# A nanobody against the strands and loops of an FHA domain protein

The surface this nanobody covers is part strand and part loop. The strands offer acidic side chains beside hydrophobic ones, while the loops display a tyrosine among mostly small residues. The target is an FHA domain-containing protein from Chitinophaga, and the sequence shown may be just one domain of it.

Target sequence: MEKIATPIGIRLTNKVTNRYFELKFFNAAHFGREKMGKSIFNDNSISRNHCMIKLIKDDYWVVDVGSTYGTFVEVDGEDIACTSLVQLQNGGTLKLATIPFLVEYIY

Starting nanobody: EVQLVESGGGLVQAGGSLRLSCAASGSILSLYLVGWYRQAPGKQRVVVASIMPTGETSYSNSVKGRFTISRDNAKNTVYLQMNSLKPEDTAVYYCWLKRGADGDYWGQGTQVTVSS

Predicted starting complex, target first:
């Protein structure tokens, strides 16, 4: 069985503007306008504390933390609301409000 | 406190159309993110379409170009126009409203069945 590395953070790239935000963190971190800055979002639709991303084993999971306009993950062409923990695929798409981000694990 | 009532579901042949309606108690649909979820048998509930207070819309890839969400603020109602229906669209459709930290609100659901 091939060993899978444990990621040390996440890069989120705005798929519309190609601007990105990286964060290296231990176990869990909140993501939103406060941490990521306005320049990555296009507008104020993203809450200051929008979602929490948590490492479980070797994968990241996301849950919405009371955002105004919601947190969603695209899986197989469908959008799943992150009203409870939802897995973030490396190379997948996370939507904060209507804004799509490419998700990349940092190793 | 928040009540959402869906209507317009039913049985339709593939290629057909349906229009779903969601009426809300009070004048709240213009203030919040509103949308539609669906849940097929044995599947997880997924977002189909949403509309922001400012009018921006979002669609899942599976329905883009076939479904249209719209809102009539005067009637406190949101609509989902479903065209070119496929058997894969068979599901219970739920109206949904996100009220930030106050949580999410769901309707009772309306069944849509698309026969081949």
């Amino acid at each position: 069985m091939e060993k899978i590395a444990t990621p040390i953070g996440i890069r989120l790239t705005n798929k519309v503007t190609n601007r990105y935000f990286e964060l290296k963190f231990f176990n869990a971190a909140h993501f939103g306008r406060e941490k990521m800055g306005k320049s990555i979002f296009n507008d104020n639709s993203i809450s200051r504390n929008h979602c929490m991303i948590k490492l479980i084993k070797d994968d990241y999971w996301v849950v919405d933390v009371g955002s105004t306009y919601g947190t969603f993950v695209e899986v197989d062409g469908e959008d799943i609301a992150c009203t409870s923990l939802v897995q973030l695929q490396n190379g997948g798409t996370l939507k904060l409000a209507t804004i799509p981000f490419l998700v990349e694990y940092i190793y | 406190e928040v009540q959402l009532v869906e209507s317009g579901g039913g049985l339709v042949q593939a290629g057909g159309s349906l229009r779903l309606s969601c009426a809300a108690s009070g004048s709240i649909l213009s203030l919040y993110l509103v949308g539609w979820y669906r849940q097929a048998p044995g599947k997880q509930r997924v977002v189909v379409a949403s509309i922001m207070p400012t009018g921006e819309t979002s669609y899942s890839n599976s329905v883009k170009g076939r479904f249209t969400i719209s809102r009539d603020n005067a009637k406190n109602t949101v609509y989902l126009q479903m065209n070119s229906l496929k058997p894969e669209d068979t599901a219970v459709y739920y109206c949904w409203l996100k009220r930030g930290a106050d949580g999410d609100y769901w309707g009772q659901g309306t069944q849509v069945t698309v026969s081949s």

Numbering runs sequentially along each chain and follows no antibody scheme. The structures and the effect of every swap are inferred from computer prediction, not measured.

At the start, the binder's framework lies along target residues G77 to A81, while its three CDR loops gather around target Y69 and T98. Each trial makes one or more swaps in the baseline, the best design so far.

## CDR2 and the flanking loops

Trial 1. What does S58L/G100R/A101F do? Binder S58, in CDR2, rests against target T98. In CDR3, G100 grazes target G66, S67 and T68, and A101 makes a backbone hydrogen bond with G66.

Result: Predicted binding is reduced, and the model cannot place the binder with confidence. Three small residues grow at once, so crowding is plausible, but no single swap can be blamed.

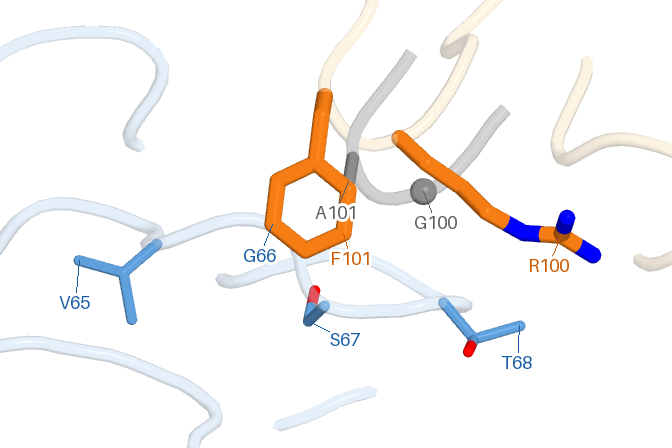
G100R and A101F near target V65, G66, S67 and T68, with old side chains in gray, new ones in orange and target residues in blue. In every panel, a dashed line is a polar contact in that particular model; a bond that most other predictions lack is treated as absent in the text.

Trial 2. How does S58Y fare alone, putting an aromatic ring where the binder's serine meets target T98?

Result: The calculation disfavors it, and again no reliable pose emerges. The space beside T98 may be too tight for a large side chain.

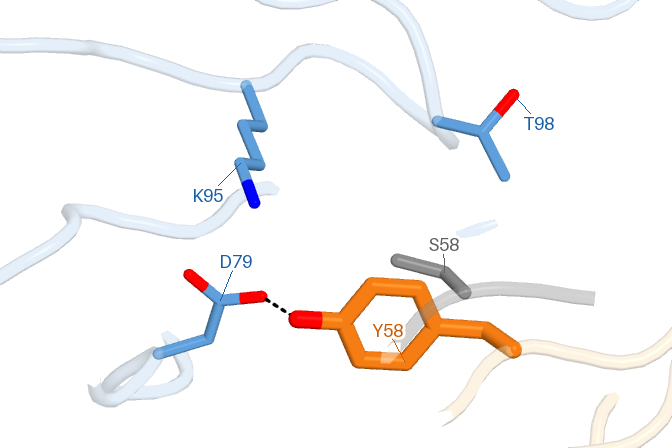
S58Y beside target D79, K95 and T98.

Trial 3. Binder E56, in CDR2, has no steady contact with the target. What happens when E56R reverses its charge?

Result: Predicted affinity is higher. The arginine forms a salt bridge with target D43, so the likely explanation is that a long, positive side chain reaches an acid that glutamate would repel. E56R joins the baseline.

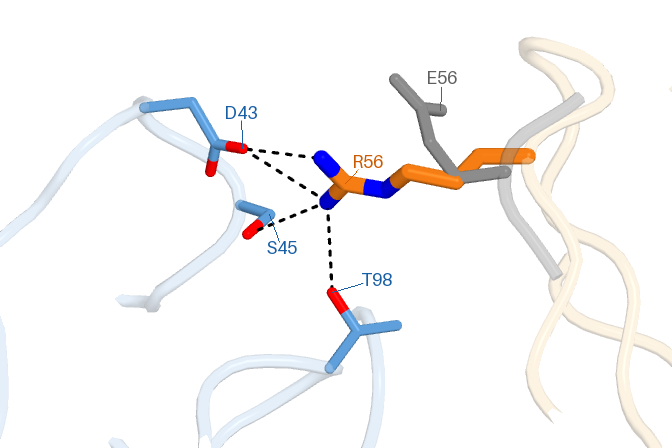
E56R with target D43, S45 and T98.

## CDR1, CDR3 and the loop around target Y69

Trial 4. Does I28T matter, at a CDR1 position that makes no lasting contact with the target?

Result: Predicted binding is essentially unchanged. The threonine also stays clear of the target, which probably explains the indifference. The baseline keeps I28.

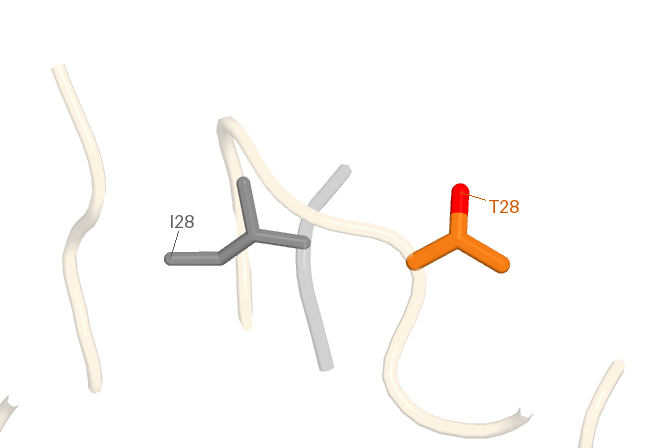
I28T, with no target residue close enough to be drawn.

Trial 5. Binder L33, also in CDR1, leans on target Y69. What follows when L33A trims it to a methyl group?

Result: Predicted affinity is far lower, and the binder has no dependable placement. Alanine is presumably too short to cover the tyrosine ring, which suggests that this hydrophobic contact helps anchor the complex.

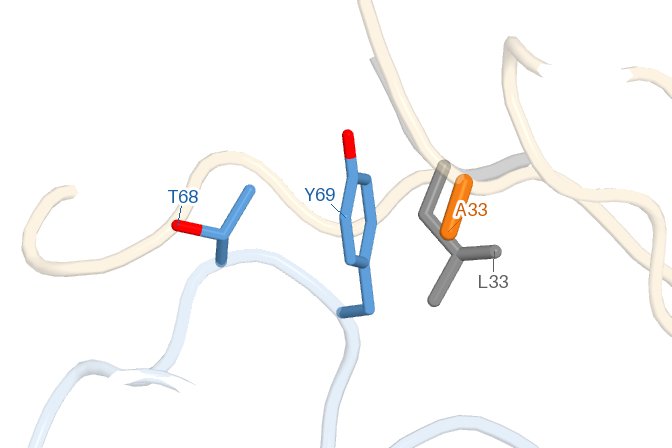
L33A next to target T68 and Y69.

Trial 6. In the current baseline, binder A101 only brushes target G66. What does A101H make of that position in CDR3?

Result: The swap is predicted to be harmless, but it offers no clear gain and is not kept. Histidine does settle against G66. Fuller contact with this glycine seems to be worth little.

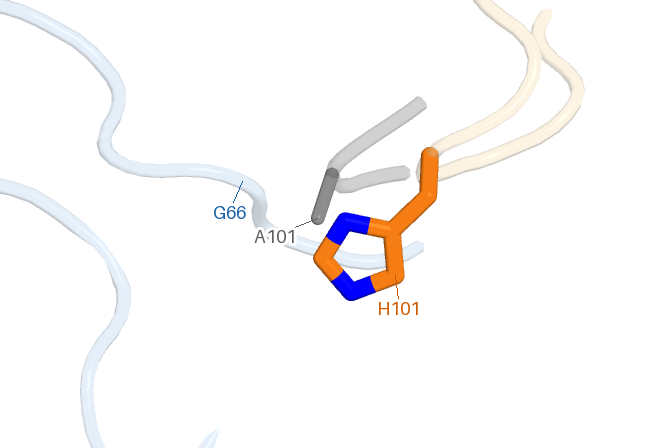
A101H beside target G66.

Trial 7. What about L33S/K98G/A101G? Binder L33 contacts target Y69, and A101 skims G66. Binder K98, in CDR3, forms a salt bridge with target D64 and lies along T68, Y69 and G70.

Result: The calculation strongly disfavors the set and finds no convincing pose. Two side chains that flank Y69 are cut back together, and the glycines may loosen CDR3, though these effects cannot be separated.

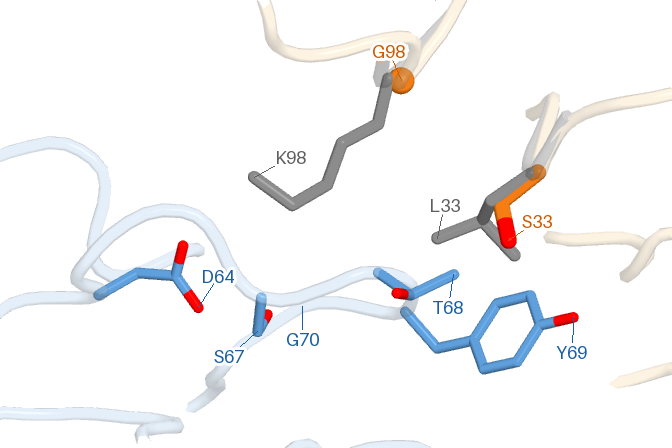
K98G and L33S laid onto the earlier design's pose, with target D64, S67, T68, Y69 and G70.

Trial 8. Can changes in CDR3 alter the picture in L33A/G100A/D104T? Besides the contact of binder L33 with target Y69, this involves the faint touches of G100 on target G66 and S67, and of D104 on target T83.

Result: Predicted binding is greatly reduced, with no trustworthy pose. L33A does as much alone, so all we learn about the other two swaps is that they do not rescue it.

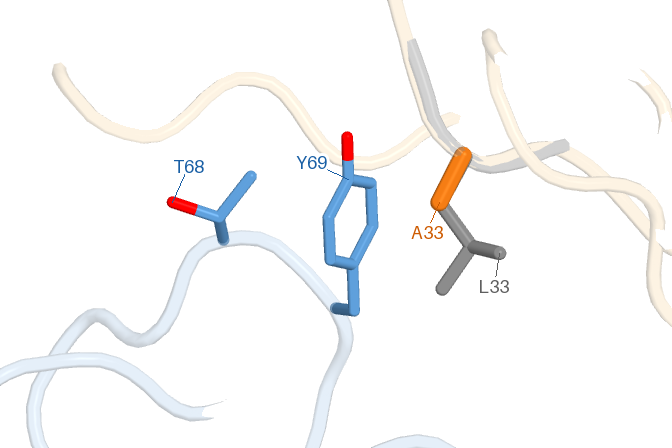
L33A laid onto the earlier design's pose, near target T68 and Y69.

Trial 9. Where does L33Q/R56F/D104T lead? Binder L33 sits against target Y69, R56 pairs with target D43, and D104 lies at the fringe by target T83.

Result: The combination is predicted to be very harmful, and the binding geometry becomes uncertain. Glutamine has length but brings a polar amide to the ring, while phenylalanine cannot form a salt bridge. Either could contribute.

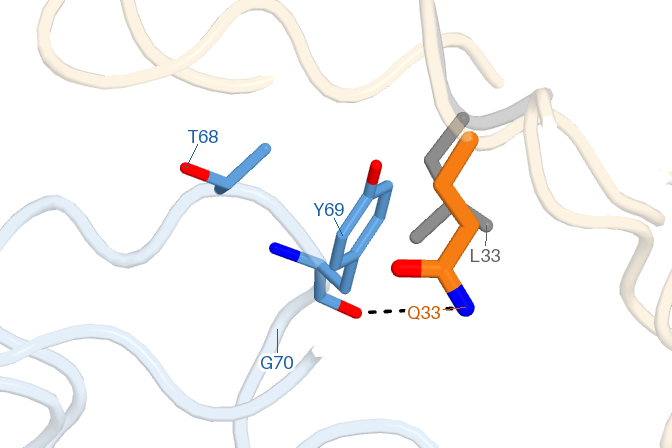
L33Q with target T68, Y69 and G70.

Trial 10. And L33P/Y59G/A101G? Binder L33 meets target Y69, Y59 in CDR2 lightly touches target D79 and K95, and A101 just reaches G66.

Result: Predicted affinity falls sharply, and the model settles on no clear arrangement. Proline shortens the reach of position 33 and restricts its backbone, while two new glycines add flexibility. Any of these might disturb the binding surface.

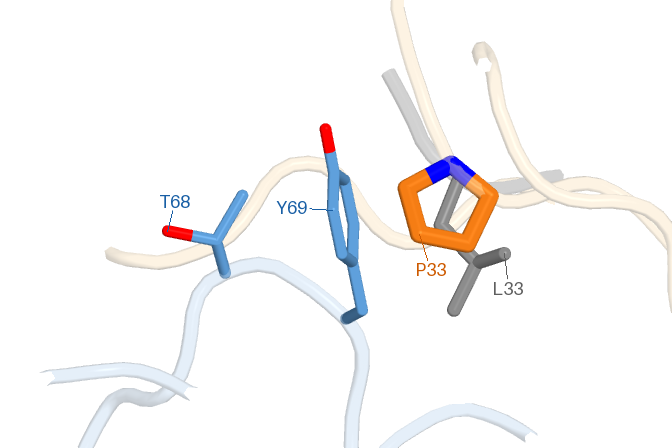
L33P beside target T68 and Y69.

## The side chains around target D43, Y69 and T98

Trial 11. What is the effect of L31I/R56E/R99A? Binder L31 in CDR1 and R99 in CDR3 have no steady target contacts, whereas R56 holds the salt bridge to target D43.

Result: Predicted binding is much reduced, and the pose is unreliable. Returning an acid to the neighborhood of D43 is the obvious suspect, although the other two swaps could affect loop shape.

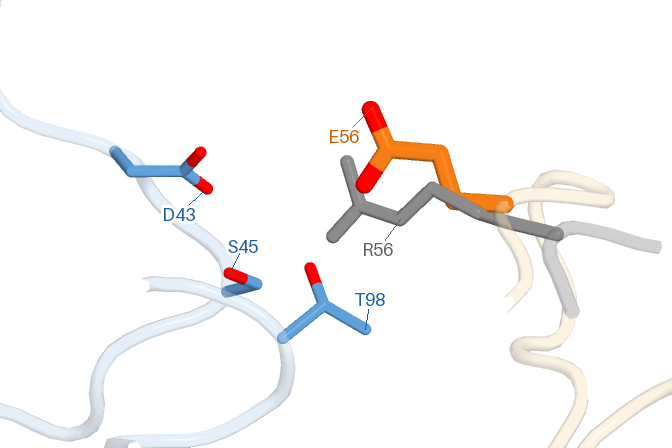
R56E near target D43, S45 and T98.

Trial 12. Binder S58 rests on target T98. What if S58G removes the side chain altogether?

Result: Predicted affinity is lower, and the glycine keeps only a trace of the contact. Since tyrosine is also disfavored here, as is the set containing leucine, the position seems to want a side chain that is present but small.

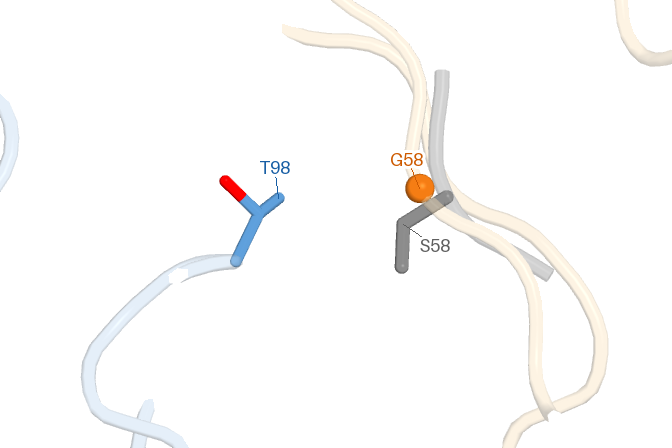
S58G next to target T98.

Trial 13. How does L33M compare, replacing the binder's branched leucine against target Y69 with an unbranched side chain?

Result: The calculation favors it, and M33 enters the baseline. Methionine contacts the same tyrosine, so no new partner accounts for the gain. A longer, flexible hydrophobic chain may simply fit the ring better, which would agree with the poor showing of variants with shorter or polar residues here.

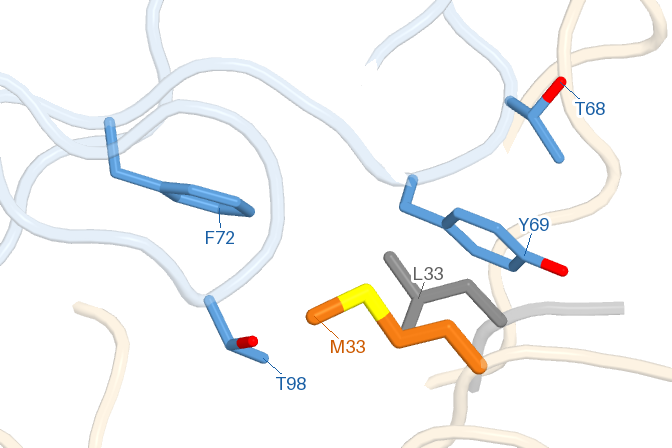
L33M among target T68, Y69, F72 and T98.

Trial 14. What comes of M52L/P53R/K98R? In CDR2, binder M52 touches target Y69 and T98, and P53 also lies against Y69. Binder K98 now runs along target T68, Y69 and G70 without a steady salt bridge.

Result: Predicted affinity is far lower. Binder L52 keeps both partners, but R53 hardly reaches Y69. Binder R98 retains Y69 and G70, forms a salt bridge with target D64 and hydrogen-bonds to the backbone of S67, while M33 gains target F72.

These extra contacts do not explain the drop. Losing the proline's fit against Y69, or its hold on the shape of CDR2, is one possible cause, but that swap is not tested alone.

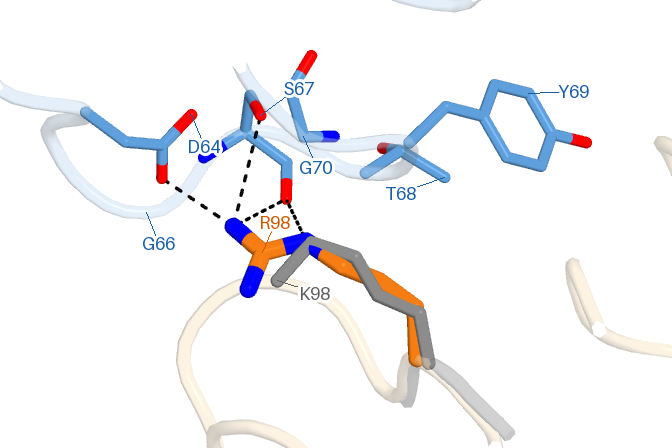
K98R with target D64, G66, S67, T68, Y69 and G70.

Trial 15. How does the calculation judge S50N/R56F/A101L? Binder S50, in CDR2, grazes target T98. R56 bridges to target D43 and also leans on T98, and A101 brushes target G66.

Result: The set is disfavored. Binder N50 only skims target F72, and F56 gives up the salt bridge for a faint touch on T98. Binder L101 makes fuller contact with G66 and M33 gains target A97, but these additions probably cannot offset the lost charge pair.

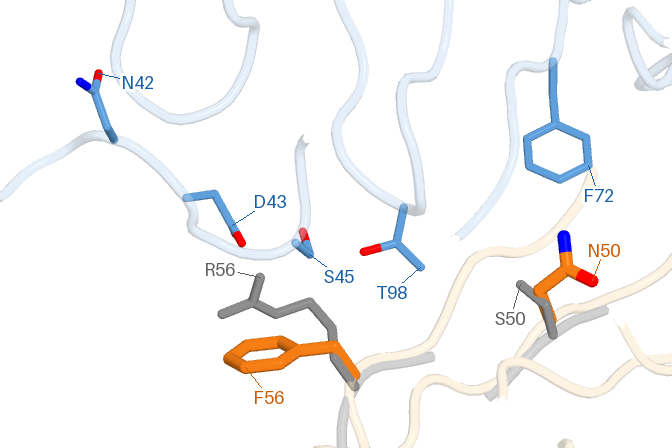
R56F and S50N with target N42, D43, S45, F72 and T98.

Trial 16. What should we expect from L29I/Y32H/M52I? Binder L29 and Y32, in CDR1, make no regular contact with the target, while M52 lies against target Y69 and T98.

Result: Predicted binding is greatly improved, and all three swaps are carried forward. Binder I29 and H32 remain out of contact, and I52 keeps the same partners. Elsewhere, binder M33 gains target F72 and framework V46 gains target I80.

The stiffer isoleucine may seat CDR2 more snugly, or the CDR1 swaps may reshape their loop. The credit belongs to the three as a group.

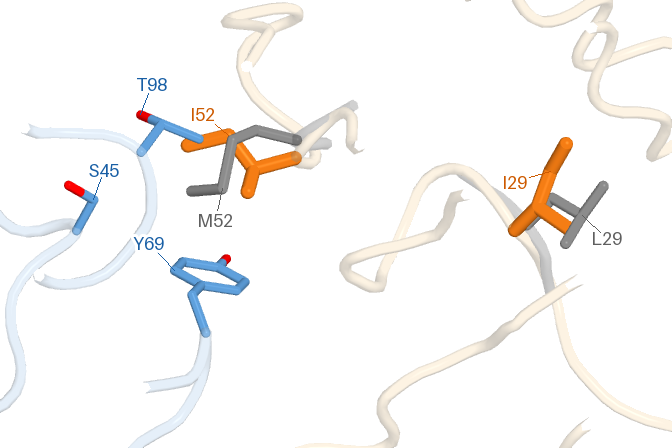
M52I and L29I, with target S45, Y69 and T98.

## The CDR2 edge beside target T98

Trial 17. What does added bulk do in S50I/R56F/G100Y? Binder S50 lightly touches target T98, R56 contacts both D43 and T98, and G100 grazes target S67 and T68.

Result: The swaps are predicted to be strongly harmful, despite several new contacts. Binder I50 presses on target F72 and T98, Y100 lies against S67 and T68 and hydrogen-bonds to the backbone of G66, and framework Y37 gains target A81.

Against that, binder F56 has no salt bridge and scarcely meets T98, W96 loses target F72, and K98 loses Y69 and G70. The larger side chains may be displacing contacts more valuable than those they add.

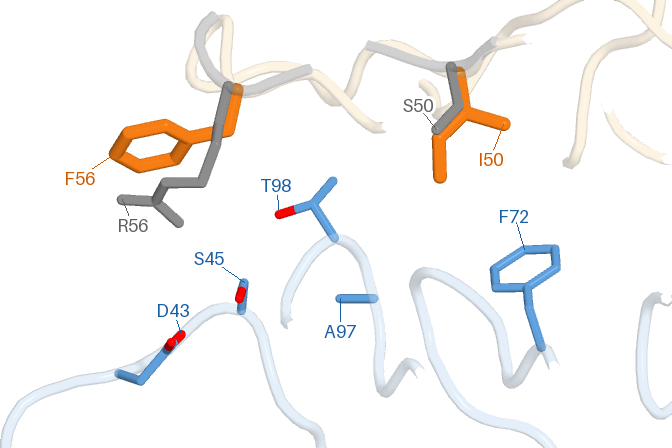
R56F and S50I among target D43, S45, F72, A97 and T98.

Trial 18. What about I28T/S50T/T54D? Binder I28 in CDR1 and T54 in CDR2 have no steady target partner, and S50 has only its slight touch on target T98.

Result: Predicted affinity is higher, and the baseline takes all three. Binder T28 and D54 stay off the target, and T50 still only grazes T98. Binder Y37 gains target A81, while W96 loses F72.

The contacts offer no clear explanation. I28T is neutral in an earlier baseline, which points tentatively toward the two CDR2 swaps.

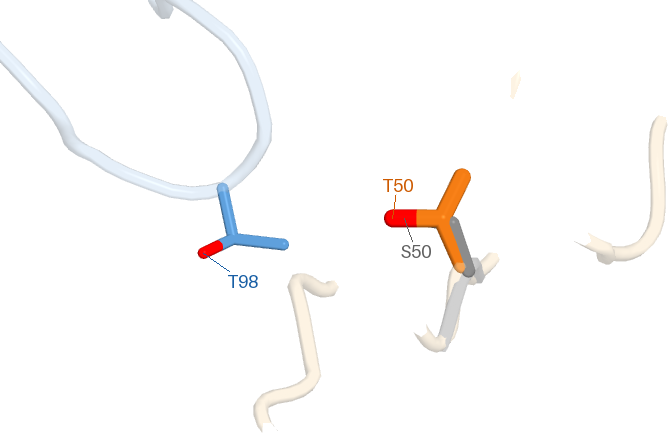
S50T beside target T98.

Trial 19. With these changes in place, what does R56E do by itself to a binder whose R56 pairs with target D43?

Result: Predicted affinity is much lower. The salt bridge is gone, and the glutamate makes only glancing contact with target T98. This single swap supports the inference from trial 3 that the charge facing D43 matters. The baseline keeps R56.

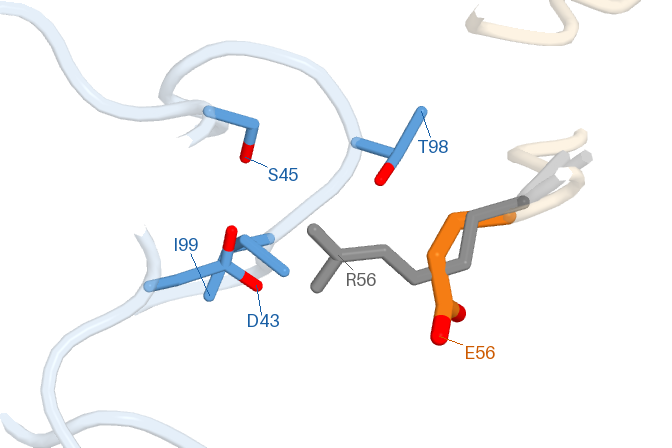
R56E with target D43, S45, T98 and I99.

## What this target wants from a binder

The best design is the baseline from trial 18, which carries I28T/L29I/Y32H/L33M/S50T/M52I/T54D/E56R. The calculation favors it strongly over the start and models its interface with confidence.

Final nanobody: EVQLVESGGGLVQAGGSLRLSCAASGSTISLHMVGWYRQAPGKQRVVVATIIPDGRTSYSNSVKGRFTISRDNAKNTVYLQMNSLKPEDTAVYYCWLKRGADGDYWGQGTQVTVSS

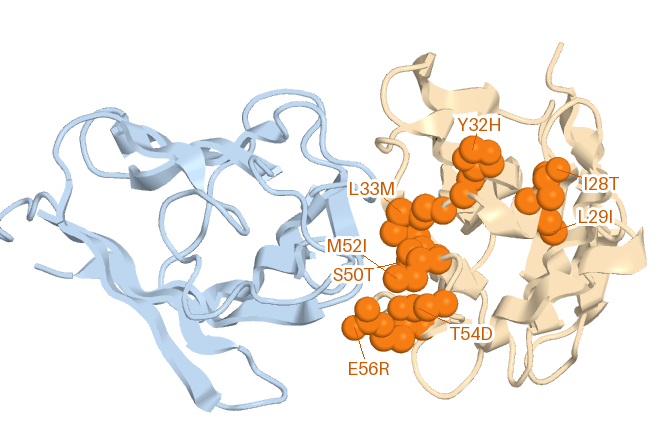
The whole final complex, with the target in pale blue, the binder in pale orange and side chains that differ from the start as orange spheres.

The predictions favor a hydrophobic cluster around target Y69. Binder position 33 does best with methionine, long and flexible, which in the final design also reaches target F72 and A97. Binder I52, P53 and the long side chain of K98 complete the cluster, though none of these three is tested alone.

In CDR2, the predictions favor arginine at binder position 56, opposite target D43. They also favor a small polar residue at 58, where the final serine rests on target T98 and hydrogen-bonds to K95. Position 50 stays small too, although the evidence there comes only from combined swaps.

The framework supplies the rest of the modelled grip. Binder R38 forms a salt bridge with target E78, V47 makes a backbone hydrogen bond with D79, and N61 and S62 hydrogen-bond to E74, G77 and E78. Binder Y37, Q44 and V46 cover target A81 and I80. No trial varies these positions, so their preferences remain unknown.

The predictions argue against short or polar residues at binder position 33, an acid at 56, and either bulk or glycine at 58. Every set containing phenylalanine at 56 is also disfavored. Extra contacts between CDR3 and target G66 to T68 bring no predicted gain in these trials, so the better course appears to be preserving the fit around Y69 and the charge pair with D43.